# Redesigning an antibody against 6-pyruvoyl tetrahydrobiopterin synthase

The target is 6-pyruvoyl tetrahydrobiopterin synthase: MKRVFGFSACHRLHSKSLSDEENKRIFGKCNNPNGHGHNYKVEVTVRGKIDHNTGMVMNLTDLKQHIEEAIMKPLDHKNLDLDVPYFAHVVSTTENLAVYIWDSMAKRLPACMLYEIKVYETDKNIVVYRGE

The starting antibody Fv, with heavy (HC) and light (LC) chains each numbered sequentially, is: VH: QVQLQQSGPRLVRPSQTLSLTCAISGDSISAALVAWSWIRQSPSRGLEWLGRTLLRSRRTDDYAVSVKSRITVNPDTSRNQFTLQLNSVTPEDTALYYCARIELSLDEDEKNSEYWGQGTLVTVSS VL: QSALTQPASVSGSPGQSITISCTGTSSVMRSPYFLSWYQQHPDKAPKVLLYEASKRASGVSSRFSGSKSGNTASLTISGLQAEDQADYHCSSFDENREMVFGGGTKLTVL

The predicted pose of the binder on its target:
């Protein structure tokens, strides 16, 4: 079972572990101090037995509510680096965003139900994370 | 219930390495969205964040600029603990050292949880 | 560089309300999401009271409340009790995304 949603956020790619010159070289335009934004697309895939009474792996309304509380409310229309405590500590790359989304969803779902998080930063920059 | 138990020496000579251990019970060092942190406190500087390690899928570490060249925070998943190593200490490193579990979740449904160790007073003097 | 400024001490009588201020630069105080308050009794570790400027940590009395306006955050303790006598620290993240603390405020309950 898969649910697709989107949110808008801005950020800056900047690592405290790197010099200013290294940050500019590695992140290029994404290191601009004023930041930039994306319209992220996210696919949440869950797995499990199909419930005999409902014919579903889980209720789609419940999944939507989990996404709303764990992901949309904290991230949508936010500055990832300045409004999200996790990204005060971790560079807000698409890879690290996928890890954050996974961890946030996994806390709300039954064990082993979360299968995959797929994050589209752009149509060409896509990250898939399965909880490794 | 989560508890952090600190251990390590209370006296260190200048130029030596300060090494402290924080043992975790009631939680896993691999917990998601948690920063395993070291903070120190002195009368002249107050509370100072030194650094943290963040585990879960990929380890990341972050350190205060003032100590970045001298500090390491190392997780030990097999013993469920993490250590502070501060090299080349001076008397200005004399402080009460705390480890802390700092929750990074913004989840409105989760209550913020933050746990600190008991503190270890470390004196750096010749 | 970026520091959080608190009054060194405040005092109040049992039953009164008091407010402790915490002021920083615009960069340190831009986001309420990183702003926290800690209570520290003598010889004890700090304990988080508030996070995200105004949210109470688990088990914290509703007598503790917080707000932020511009570059100033406020911790308000209503119905002051003897056990509230402690040091109080604010914290946030600076422009280098390092956790920073205010100098602390000693609350005396008279």

Every structure and binding change here is a computer prediction, not a measurement.

## Design 1: HC L54I

HC L54 rests against target Y86. Do you expect HC L54I to keep, gain or lose binding?

It is predicted to keep it, and the parent sequence stays unchanged. Isoleucine leans on target H89 instead, so one ring contact probably substitutes for another.

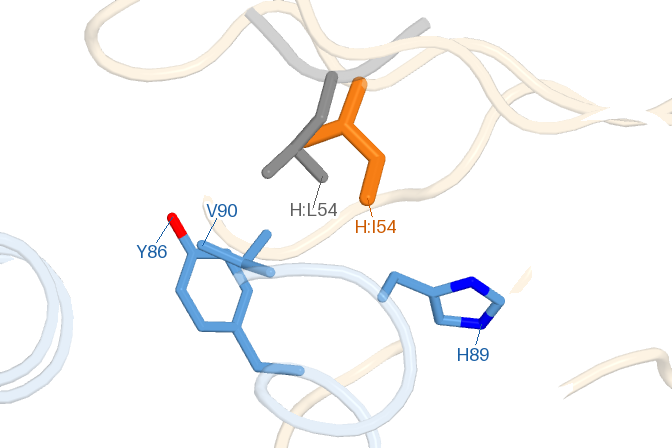
HC L54I with target Y86, H89 and V90, showing the old side chain in gray, the new in orange and the target's residues in blue. These views use one predicted model apiece and draw its polar contacts as dashes; a bond that most other predictions lack is treated as absent in the text.

## Design 2: LC S31K

LC S31 hydrogen-bonds to target D83 and the backbone of target L82. Is binding preserved, improved or reduced following LC S31K?

Reduced, in the prediction, so we keep serine. The lysine cannot be placed reliably. A positive charge near aspartate sounds attractive, but this long side chain may be unable to reproduce serine's close hydrogen bonds.

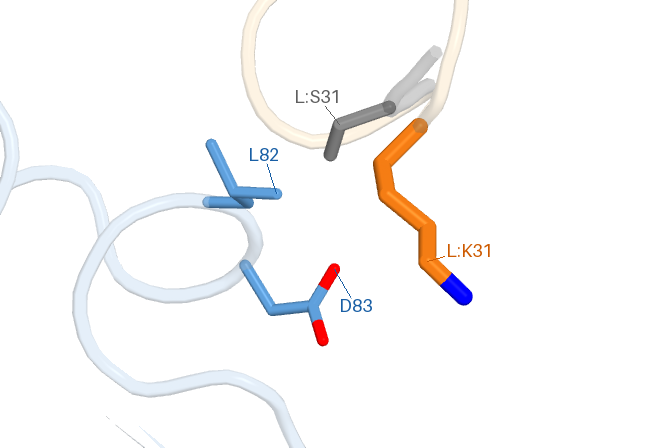
LC S31K with target L82 and D83.

## Design 3: LC R30N, LC S31V

LC R30 lies against target L82, beside the hydrogen bonds of LC S31. Briefly, what do LC R30N and S31V do to binding?

They greatly impair predicted binding and are dropped. No dependable pose emerges. Valine lacks serine's hydroxyl and asparagine lacks arginine's reach, so either replacement could contribute.

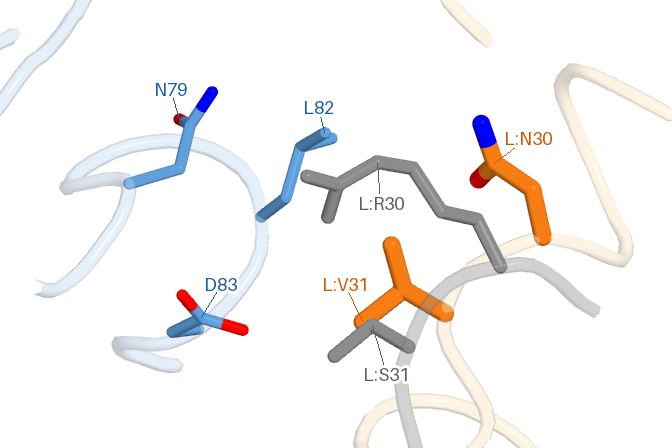
LC R30N and S31V with target N79, L82 and D83.

## Design 4: LC F34L

LC F34 touches target L82, D83, V84, P85 and A88. Suppose I say LC F34L would impair recognition. True?

Not true: predicted recognition improves, and this becomes the parent sequence. Leucine still touches target L82, D83 and P85. Elsewhere, the HC A32 backbone gains a hydrogen bond to target K107 and HC L33 reaches target S104, although LC R97 loses its salt bridge to target D81. Perhaps the smaller side chain lets the antibody settle differently.

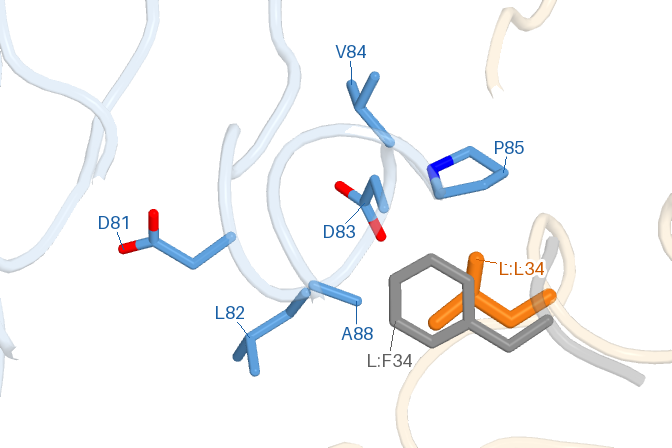
LC F34L with target D81 through P85 and A88.

## Design 5: HC E110Q, LC Y33I

HC E110 forms a salt bridge with target K107, while LC Y33 lies against target K78 and D83. Would HC E110Q with LC Y33I be a step backward?

Yes, computed binding worsens, and neither is kept. Glutamine touches target K107 without pairing charges, and isoleucine retains only target D83. Either loss could matter.

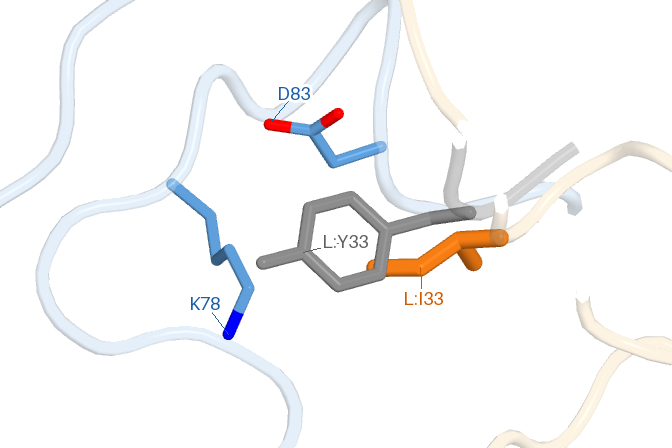
LC Y33I with target K78 and D83.

## Design 6: HC L54Y, HC T60L

HC L54 touches target Y86, while HC T60 has no consistent partner. What happens if we go with HC L54Y and T60L?

Predicted binding improves, and both join the parent sequence. Tyrosine stays against target Y86 and leucine grazes target V90, though HC E103 loses its salt bridge to target K107. More nonpolar surface may suit this patch, but we cannot credit either replacement alone.

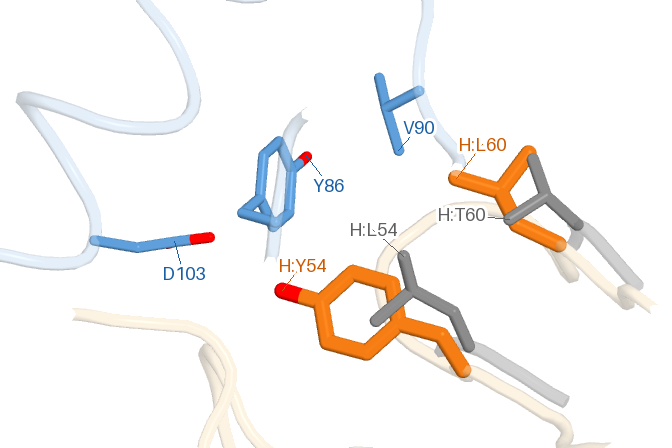
HC L54Y and T60L with target Y86, V90 and D103.

## Design 7: HC E103D, HC D107S

HC E103 now only brushes target P85 and K107, while HC D107 forms a salt bridge with target R108. Should HC E103D with D107S keep, gain or lose binding?

It is expected to lose binding, so the parent sequence stands. The new aspartate remains marginal, and serine hydrogen-bonds to target R108. Losing the charge pair is a plausible cause, though it is not isolated.

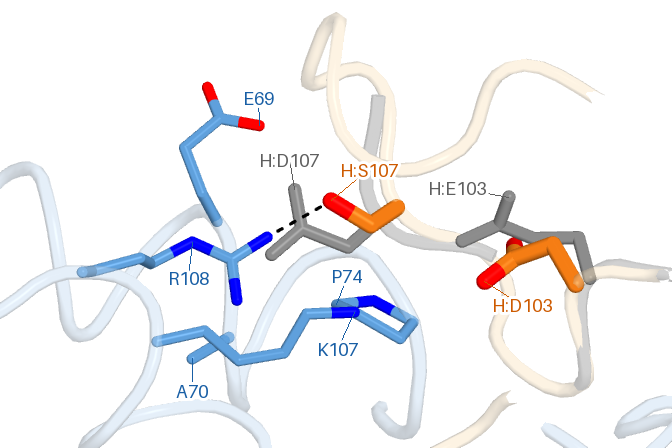
HC E103D and D107S with target E69, A70, P74, K107 and R108.

## Design 8: HC S105N, LC Y33N

HC S105 sits against target Y100, and LC Y33 against target K78 and D83. Is binding preserved, improved or reduced after HC S105N and LC Y33N?

Sharply reduced, as modelled, and the design is set aside. Both asparagines merely skim the target, and HC A32 loses its backbone bond to target K107. Loosening both loops together may explain the size of the drop.

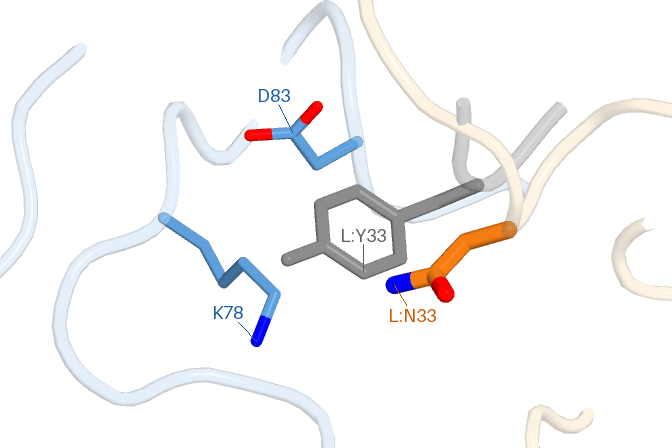
LC Y33N with target K78 and D83.

## Design 9: HC A32P, HC S105N

HC A32 touches target D103 and bonds through its backbone to target K107; HC S105 meets target Y100. In short, how do HC A32P and S105N affect binding?

They impair predicted binding, so neither stays. Proline keeps only the target D103 contact, while asparagine hydrogen-bonds to target Y100 and K107. However, HC L104 loses its backbone bond to target Y86 and HC L106 leaves target P74, suggesting a displaced loop.

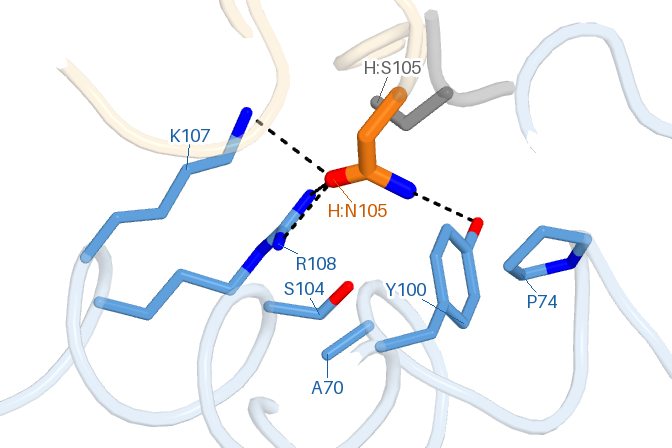
HC S105N with target A70, P74, Y100, S104, K107 and R108.

## Design 10: HC S105N

Again we begin with HC S105 against target Y100. I claim that HC S105N alone would impair recognition. True?

True, according to the prediction, and serine stays. Asparagine hydrogen-bonds to target Y100 and S104, but HC L106 loses target P74 and P85, and HC A32 loses its bond to target K107. The larger side chain apparently costs its neighbors more than its new bonds repay.

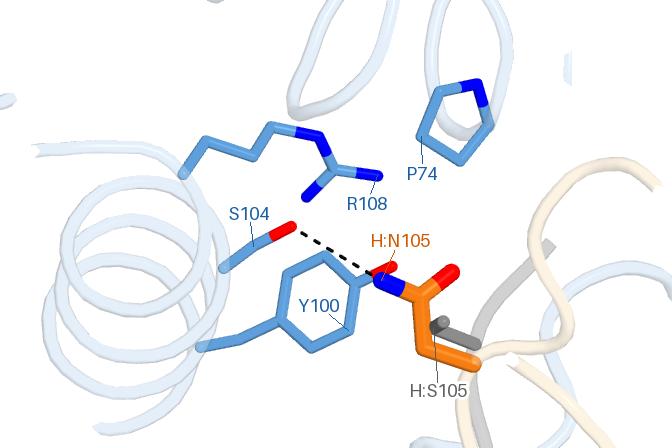
HC S105N with target P74, Y100, S104 and R108.

## Design 11: HC A32H, HC L33Y, HC S105Y, LC N96D

HC A32 meets target D103 and K107, and HC L33 nestles among target Y86, Y100, D103 and S104. HC S105 touches target Y100, and the LC N96 backbone bonds to target K16. Would HC A32H, L33Y and S105Y with LC N96D be a step backward?

Yes, predicted binding worsens greatly, and all are discarded. The pose is too uncertain to assign contacts. The added rings might crowd the target helix, but that is conjecture.

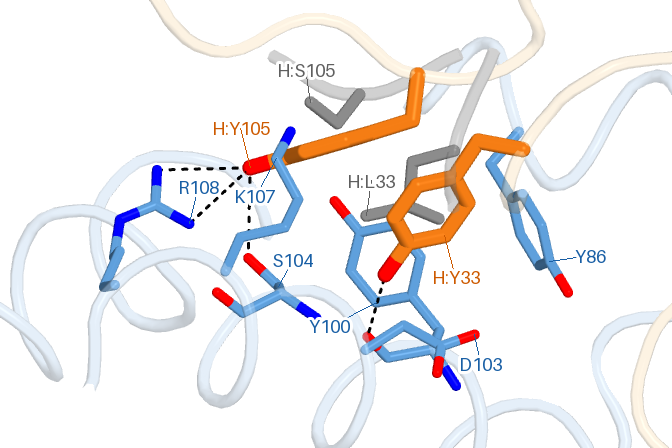
HC L33Y and S105Y with target Y86, Y100, D103, S104, K107 and R108.

## Design 12: HC A31S, HC R52T, LC Y33N, LC L34Q

HC A31 has no regular contact, and HC R52 touches target H89. LC Y33 meets target K78 and D83, and LC L34 target D83 and P85. What happens with HC A31S and R52T plus LC Y33N and L34Q?

Computed binding improves, giving a new parent sequence. HC S31 remains without a partner, and HC T52 keeps target H89. LC N33 hydrogen-bonds to target D83, while LC Q34 bonds to the target D81 backbone and touches target L82. HC Y54 and S57 gain hydrogen bonds to target D103 as HC A32 and L33 leave it.

Neutral hydrogen-bond donors seem to suit these acidic patches, though no replacement is isolated. LC Y33N also appears in design 8, so its value may depend on its neighbors.

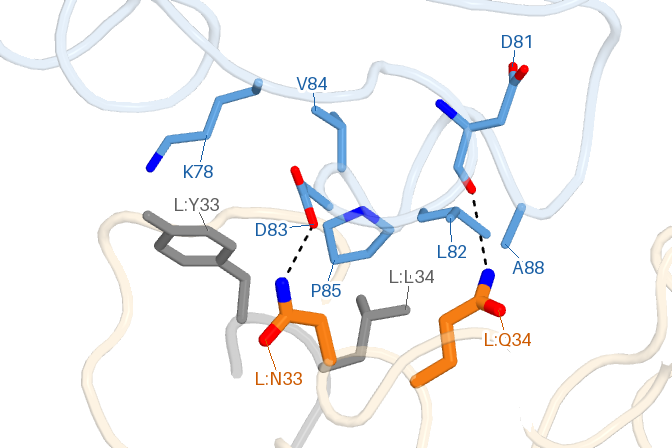
LC Y33N and L34Q with target K78, D81 through P85, and A88.

## Design 13: HC S57R, LC N96S

HC S57 hydrogen-bonds to target D103 and touches target Y129; LC N96 bonds to target H14. Will HC S57R with LC N96S keep, gain or lose binding?

It is predicted to lose a great deal, so the parent sequence holds. Arginine lies against target V99 and Y129, and the new serine only grazes target K16. Both old hydrogen bonds vanish, as does that from HC Y54 to target D103, which together probably explains the loss.

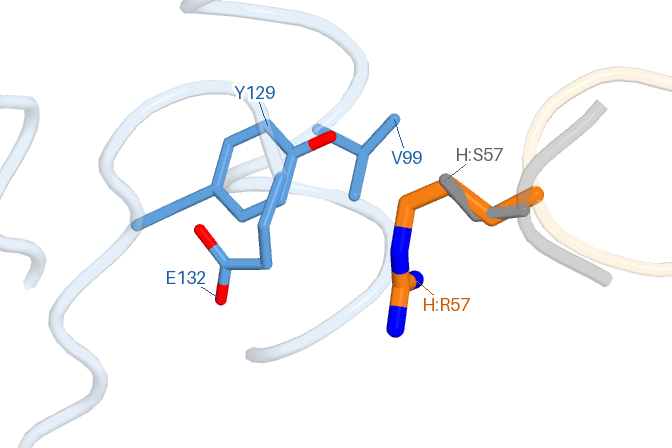
HC S57R with target V99, Y129 and E132, the old binder overlaid on the new pose.

## Design 14: HC Y54F, HC R58S, HC D107R, LC S31T

HC Y54 touches target Y86 and bonds to target D103; HC R58 meets target V99 and the target E132 backbone. HC D107 pairs with target R108, and LC S31 touches target L82. Is binding preserved, improved or reduced following HC Y54F, R58S and D107R with LC S31T?

Reduced, by prediction, and none is adopted. HC F54 touches target Y86, H89 and V90 but lacks the bonding hydroxyl. HC S58 has no stable contact, and LC T31 shifts to target D83. HC R107 hydrogen-bonds to target H66 and the target S104 backbone, yet puts positive charge beside target R108. Repulsion and lost bonds may both contribute.

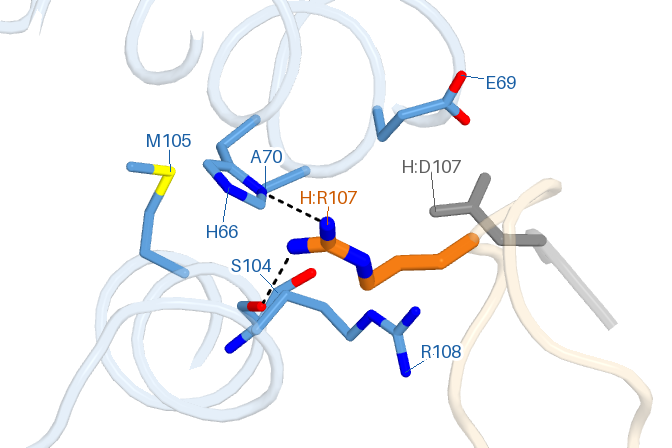
HC D107R with target H66, E69, A70, S104, M105 and R108.

## What does this target want?

Design 12 is the best overall, with predicted binding far better than at the start. It carries HC A31S, R52T, L54Y and T60L, plus LC Y33N and F34Q.

Its sequence is: VH: QVQLQQSGPRLVRPSQTLSLTCAISGDSISSALVAWSWIRQSPSRGLEWLGTTYLRSRRLDDYAVSVKSRITVNPDTSRNQFTLQLNSVTPEDTALYYCARIELSLDEDEKNSEYWGQGTLVTVSS VL: QSALTQPASVSGSPGQSITISCTGTSSVMRSPNQLSWYQQHPDKAPKVLLYEASKRASGVSSRFSGSKSGNTASLTISGLQAEDQADYHCSSFDENREMVFGGGTKLTVL

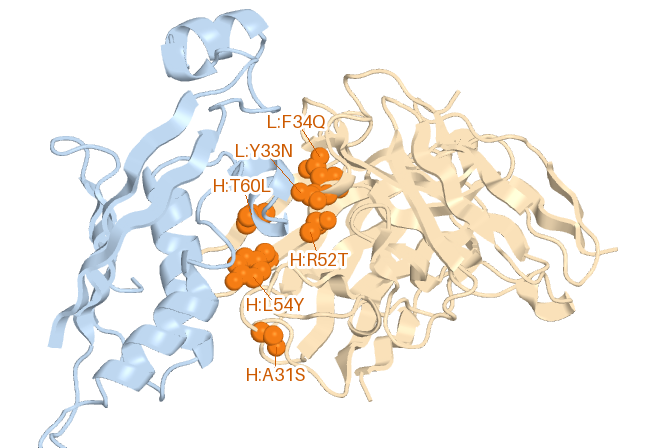
The final complex, with the target pale blue, the binder pale orange and side chains that differ from the start as orange spheres.

The predictions favor a nonpolar center. HC L33, Y54, L60 and L104 gather around target Y86, HC L106 covers target P74 and P85, and LC F93 meets target A88 and H89.

Around it, they favor hydrogen-bond donors: HC Y54 and S57 for target D103, LC N33 for target D83, LC Q34 for the target D81 backbone, and LC N96 for target H14. Opposite charges pair HC D107 with target R108, LC R97 with target D81, and HC D62 and LC E98 with target K16.

They disfavor asparagine at HC 105 and lysine at LC 31, where small serines fare better. Less certainly, because the replacements come in groups, they argue against bulky rings beside the helix bearing target Y100, giving up hydrogen bonds to target D103, and removing or reversing the negative charge facing target R108.